Mutations in a nanobody modeled against an ABM domain-containing protein

The surface covered by the nanobody was a largely helical patch of an ABM domain-containing protein from unclassified Nitrospirota, where hydrophobic side chains lay among small polar ones. All structures and effects described here came from computational prediction, and none was measured.

Target sequence, possibly one domain of the protein: MFAGFQTFECKQGKKFEMVMLWNSAILPELAKQSGCKGGLLLVDPESNKCMGIELWDDDVAASSFDTNGSFQKLAAKLTPVVTAPPERRQLQVMAQNVTQGT

Starting nanobody: EVQLVESGGGVVQPGGSLRLSCAASGSIFNSNLLAWYRQAPGKQRELVALITLRNNAMSADSVKGRFTISRVNAKDTVYLQMNSLRPEDTALYYCYMVERRGRIYNKYWGQGTLVTVSS

The predicted pose of the binder on its target:
Amino acid sequence: MFAGFQTFECKQGKKFEMVMLWNSAILPELAKQSGCKGGLLLVDPESNKCMGIELWDDDVAASSFDTNGSFQKLAAKLTPVVTAPPERRQLQVMAQNVTQGT
Amino acid sequence: EVQLVESGGGVVQPGGSLRLSCAASGSIFNSNLLAWYRQAPGKQRELVALITLRNNAMSADSVKGRFTISRVNAKDTVYLQMNSLRPEDTALYYCYMVERRGRIYNKYWGQGTLVTVSS
Repeated sequence: MFAGFQTFECKQGKKFEMVMLWNSAILPELAKQSGCKGGLLLVDPESNKCMGIELWDDDVAASSFDTNGSFQKLAAKLTPVVTAPPERRQLQVMAQNVTQGT
Repeated sequence: EVQLVESGGGVVQPGGSLRLSCAASGSIFNSNLLAWYRQAPGKQRELVALITLRNNAMSADSVKGRFTISRVNAKDTVYLQMNSLRPEDTALYYCYMVERRGRIYNKYWGQGTLVTVSS
């Protein structure tokens, strides 16, 4: 399993819209990507710093998300709420036991 | 298919309180996002409050400290507690839901409930 790890800063006062965009647009579009296993938005309550995580079956799926332009298309949706385009790194997942609340 | 029906709107004086309810015809257990929007006459629809996952609530700066969103999964109902109401809170209030079923996301809107704040 591989992860895309995004770092970005939310524009001041835009955390509310950031959360809405991720839940209503970003996560739904990620779910359509081949080999995508899920995604997370992390928001620092003490700053404007944010992180996005996308999870993939393998390194090919994670790399294809970037090289086929899909990441850039999704990142463009965040333009109104970020100070600069998100930076993305691909990382290997070596441990996991995430459980979502109900 | 989920239907959302809002209730609890009405006429209230400035400084008063109202509690809006949004009853879902199906389970809200699978909701990824529950939210309240409002639209005042001649204005664009604006997001007022949201709750993500089970318990992560946020409100717009304009209503922070006055409005609280909550959910009761056993009743398939979302609430908006509105305190210290002001004339500028006068609007049609809409319930909104993003449901996740596996890899499919569905979006639902209610028809709205009118809140009028006037002396």

Numbering ran sequentially along each chain rather than by an antibody scheme. All mutations were in the binder, and each mutant was compared with its parent, the best design up to that point.

L33F+Y105K was predicted to come out far behind the parent. Binder L33, in CDR1, had rested against target M20 and N23, while Y105, in CDR3, had covered target L27, P28 and A31. The mutant had no reliable pose. Lysine may have suited that nonpolar patch poorly, but the bulkier phenylalanine could also have contributed.

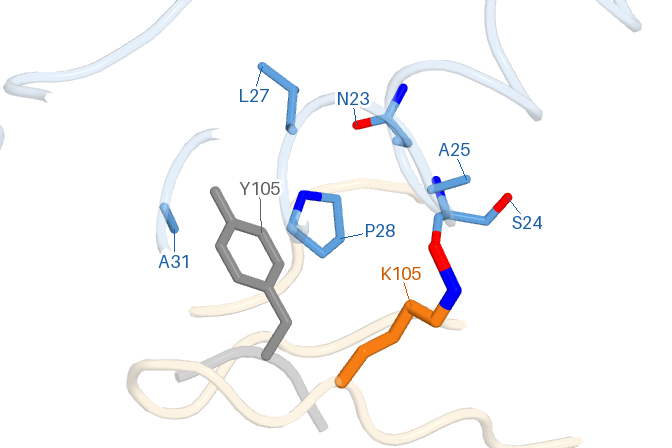
Y105K near target L27, P28 and A31, with the old side chain gray, the new one orange and target residues blue. In every panel, a dashed line is a polar contact in that particular model; only those that persist from model to model count as bonds in the text.

M58V+S59M+Y105W appeared in the model to impair binding severely. In CDR2, M58 had spanned target K15, F16 and V19, and S59 had only grazed F16. Valine shortened the reach at 58 and tryptophan enlarged the ring at 105, but with no dependable pose, the effects could not be separated.

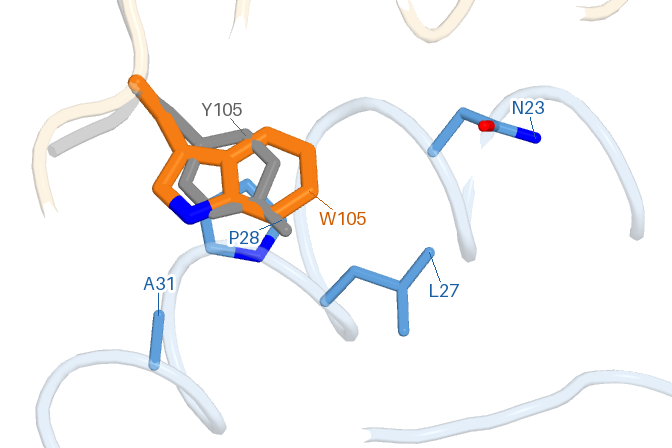
Y105W beside target N23, L27, P28 and A31.

F29Y moved predicted binding essentially nowhere. Binder F29, in CDR1, had leaned on T102, the target's C-terminal residue, whereas tyrosine made no lasting contact. That interaction therefore seemed dispensable.

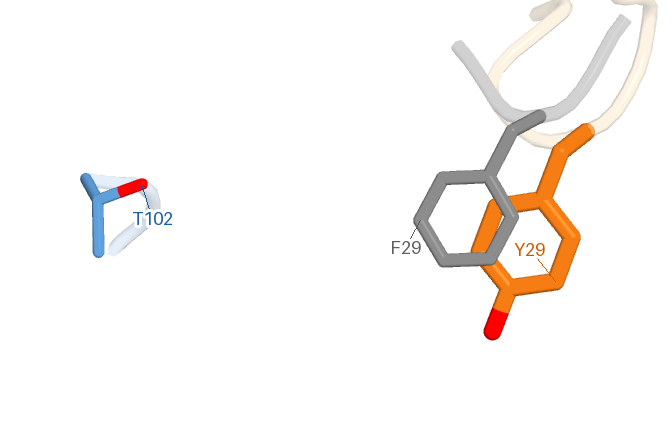
F29Y with target T102.

F29S+R54L was expected to outperform the parent and was carried forward. Both F29 and the CDR2 residue R54 had touched target T102, and neither replacement kept a steady contact. Binder K107 also stopped packing against target S24. These losses did not explain the gain, which could not be assigned to either mutation.

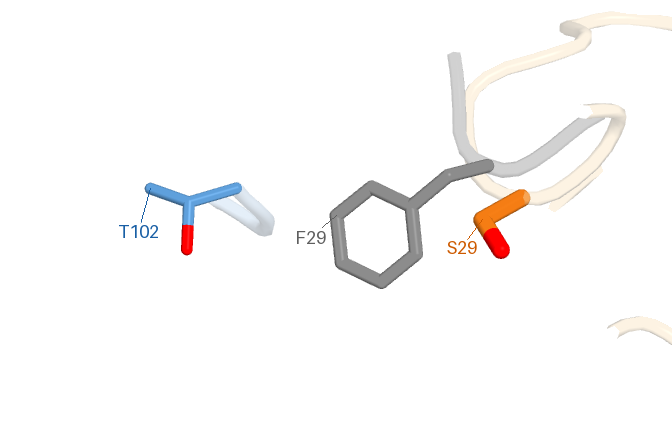
F29S with target T102.

Y105R, modeled alone, appeared to weaken binding greatly. Arginine kept none of the tyrosine's contacts with target L27, P28 and A31, and nearby binder R103 lost its hydrogen bonds to the backbone of target A31 and Q33. The flat tyrosine ring probably both covered the nonpolar patch and steadied CDR3, tasks for which a flexible, charged chain was ill suited.

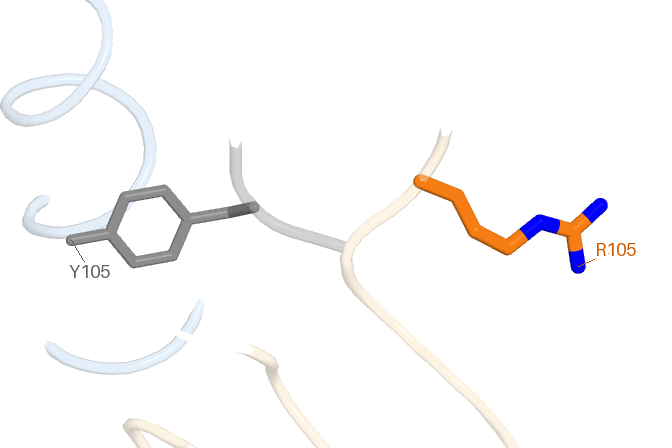
Y105R, with the old binder laid onto the new pose and no target residue near enough to draw.

L33Y+Y96L+R103K drove predicted binding sharply down, and the complex could not be placed with confidence. It put a large ring at 33, by target M20 and N23, and removed one at 96, in CDR3, that had only brushed target M20 and S24. R103 had bonded to the backbone of target A31, Q33 and C36. Lysine offers fewer hydrogen-bond donors than arginine, although its share of the loss was unknown.

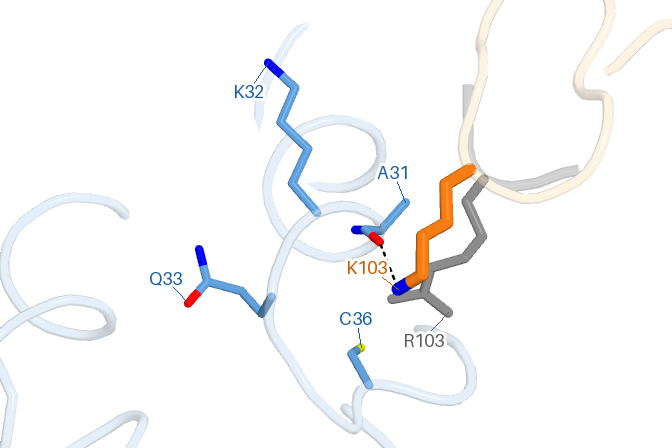
R103K near target A31, K32, Q33 and C36.

M58D was predicted to fall well short of the parent. Methionine had reached target K15, F16 and V19, but aspartate touched only F16. The nearby lysine evidently did not compensate, suggesting that this site favored a long nonpolar chain over a short, charged one.

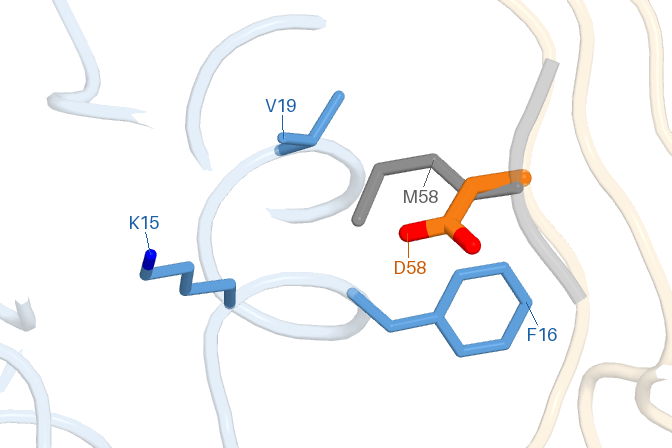
M58D beside target K15, F16 and V19.

R103K+Y105I appeared to damage modeled binding heavily and gave no trustworthy pose. It altered both the CDR3 residue that bonded to the target backbone and the one that covered target L27, P28 and A31. Keeping position 105 hydrophobic was thus not enough, at least alongside lysine at 103.

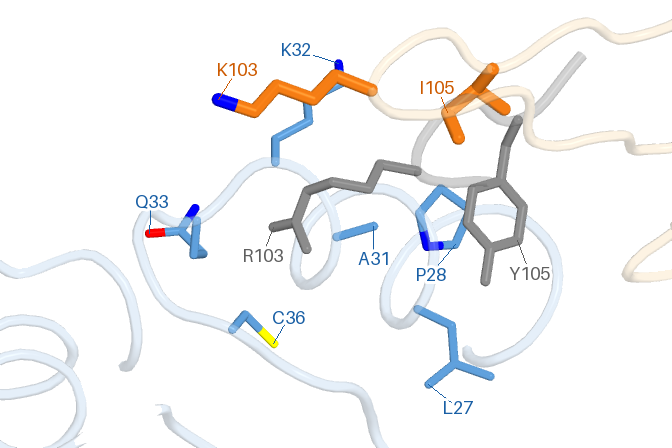
Y105I and R103K near target L27, P28, A31, K32, Q33 and C36.

N56I pushed predicted binding upward, and this mutant became the parent. Neither asparagine nor isoleucine at this CDR2 position held a contact with the target, but binder Y96 now packed against target M20. The benefit may have been indirect, perhaps through a small change in how the nanobody sat.

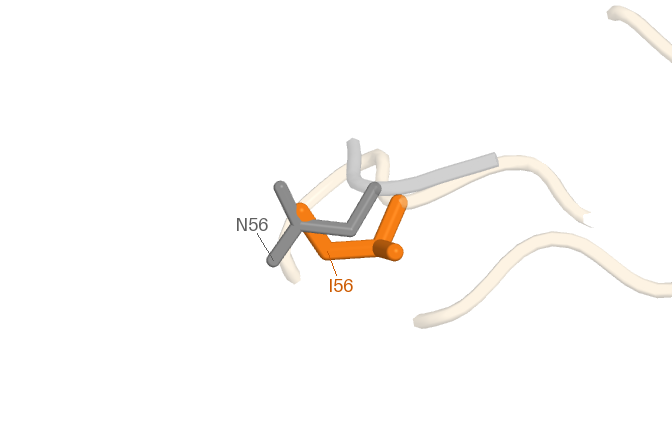
N56I, with no target residue within drawing range.

L33R+L53V+K107R was expected to rank far below the parent, and its pose was unresolved. Arginine at 33 introduced a long, charged chain where leucine had met target M20 and N23. In CDR3, K107 had hydrogen-bonded to the backbone of target S24, whereas L53, in CDR2, had no stable contact. The changes at 33 and 107 were the likelier causes, though neither was isolated.

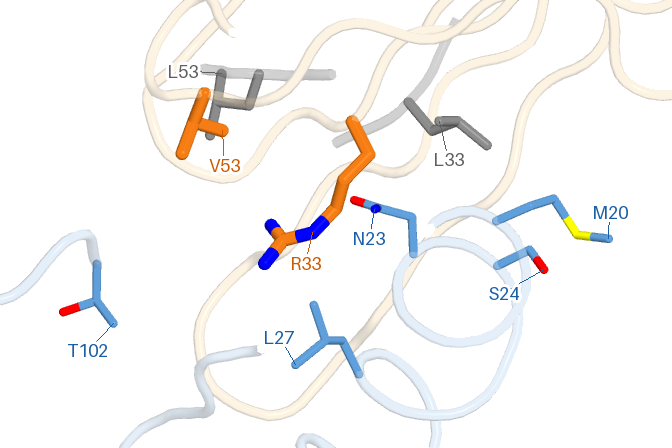
L33R and L53V with target M20, N23, S24, L27 and T102.

N32Q+L53N+V98I appeared to enhance predicted binding, and all three mutations were retained. In CDR1, N32 had hydrogen-bonded to both the backbone and side chain of target N23. The longer glutamine gave up the backbone bond, kept the other and added packing against N23. In CDR3, I98 lay against target S24 as valine had, and position 53 stayed out of contact. An extra carbon at 32 and 98 may have tightened the fit, but individual contributions were unknown.

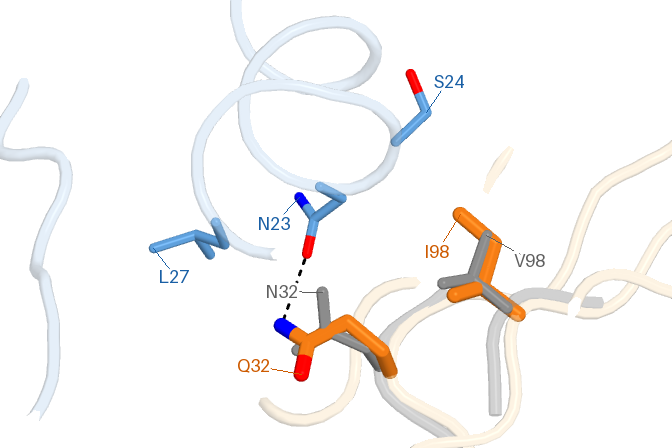
N32Q and V98I beside target N23, S24 and L27.

L33S+I98L sent predicted binding steeply downward. Serine formed a hydrogen bond to target N23 but lost the leucine's packing on M20 and N23, and residue 98 shifted from target S24 to N23. Binder Q32 also lost its packing on N23, and M58 its contact with target K15. One new polar bond apparently could not offset this wider loosening.

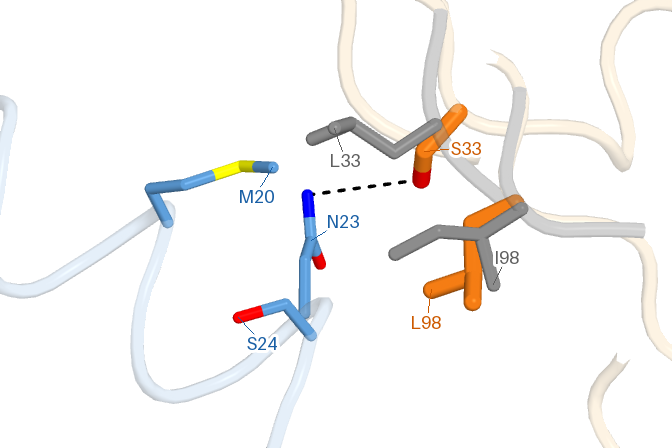
L33S and I98L beside target M20, N23 and S24.

Y96W was predicted to come out level with the parent and was not kept. Binder Y96 had no persistent contact in this parent, while the larger tryptophan reached target M20. The added contact brought no evident benefit, perhaps because other binder residues already covered that methionine.

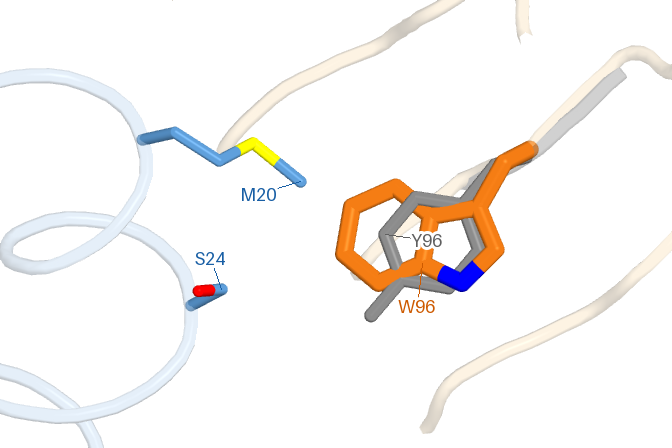
Y96W near target M20 and S24.

S59R+Y96T+Y105P appeared strongly detrimental to modeled binding. Residue 59 still only skimmed target F16, and residue 96 remained out of contact. Proline at 105 touched target P28 but not L27 or A31, and binder K107 lost its bond to the backbone of target S24. Proline's small ring and constrained backbone plausibly disturbed CDR3, in line with Y105R, though the other mutations may have contributed.

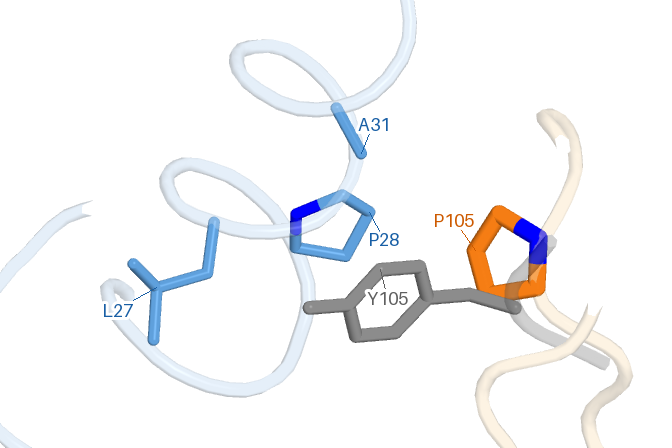
Y105P beside target L27, P28 and A31.

L33V left predicted binding about where it was, and the parent stood. Valine preserved both of the leucine's contacts, with target M20 and N23, suggesting that a slightly smaller aliphatic side chain sufficed here.

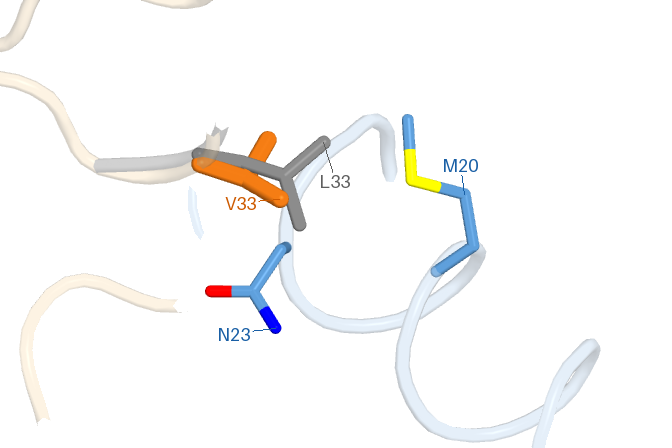
L33V beside target M20 and N23.

L33K+M58S was expected to trail the parent by a wide margin and yielded no credible pose. It placed a charge where leucine had met target M20, and a short polar group where methionine had spanned target K15, F16 and V19. Either change could have disrupted the hydrophobic center of the interface.

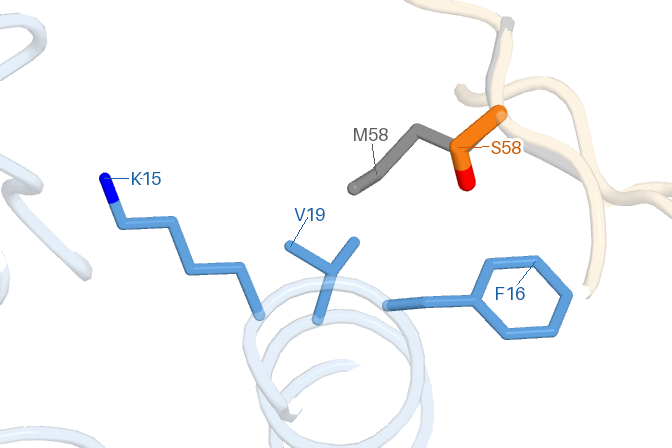
M58S near target K15, F16 and V19, with the mutant laid onto the earlier design's pose.

The best design overall carried F29S+N32Q+L53N+R54L+N56I+V98I. It had a confidently modeled interface and was predicted to bind far better than the starting nanobody.

Final nanobody: EVQLVESGGGVVQPGGSLRLSCAASGSISNSQLLAWYRQAPGKQRELVALITNLNIAMSADSVKGRFTISRVNAKDTVYLQMNSLRPEDTALYYCYMIERRGRIYNKYWGQGTLVTVSS

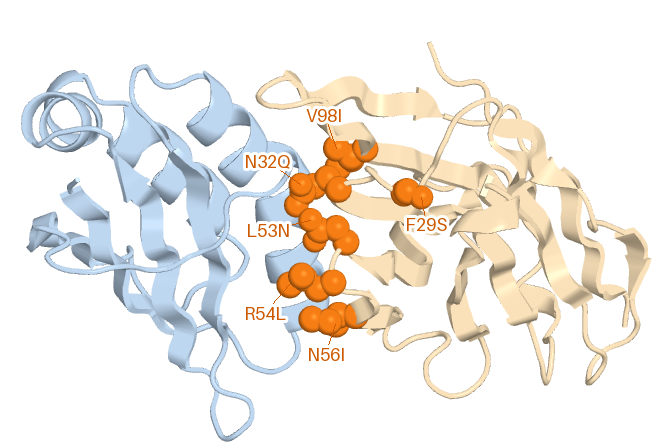
The final complex, with the target pale blue, the binder pale orange and side chains differing from the start as orange spheres.

Overall, the predictions favored nonpolar cover for target F16, V19 and M20, supplied by binder L50 and M58 and by framework residues Y37, L47 and A60, although only position 58 among these was varied. They favored a long hydrophobic chain at 58, a compact aliphatic residue such as leucine or valine at 33, and tyrosine at 105 over target L27, P28 and A31. On the polar part of the site, the best model paired binder Q32 with target N23 and binder I98 with target S24, while R103 and K107 bonded to the target backbone at A31 and S24, respectively. Those four preferences rested only on combined mutants.

The clearest things to avoid were charged replacements such as M58D and Y105R. Every mutant that replaced Y105, or put an aromatic, polar or charged residue at 33, was predicted to bind far worse, though most carried other changes too. Contact with target T102 appeared unnecessary, and the predicted gains came from designs that left binder L33, M58 and Y105 in place and changed the residues around them.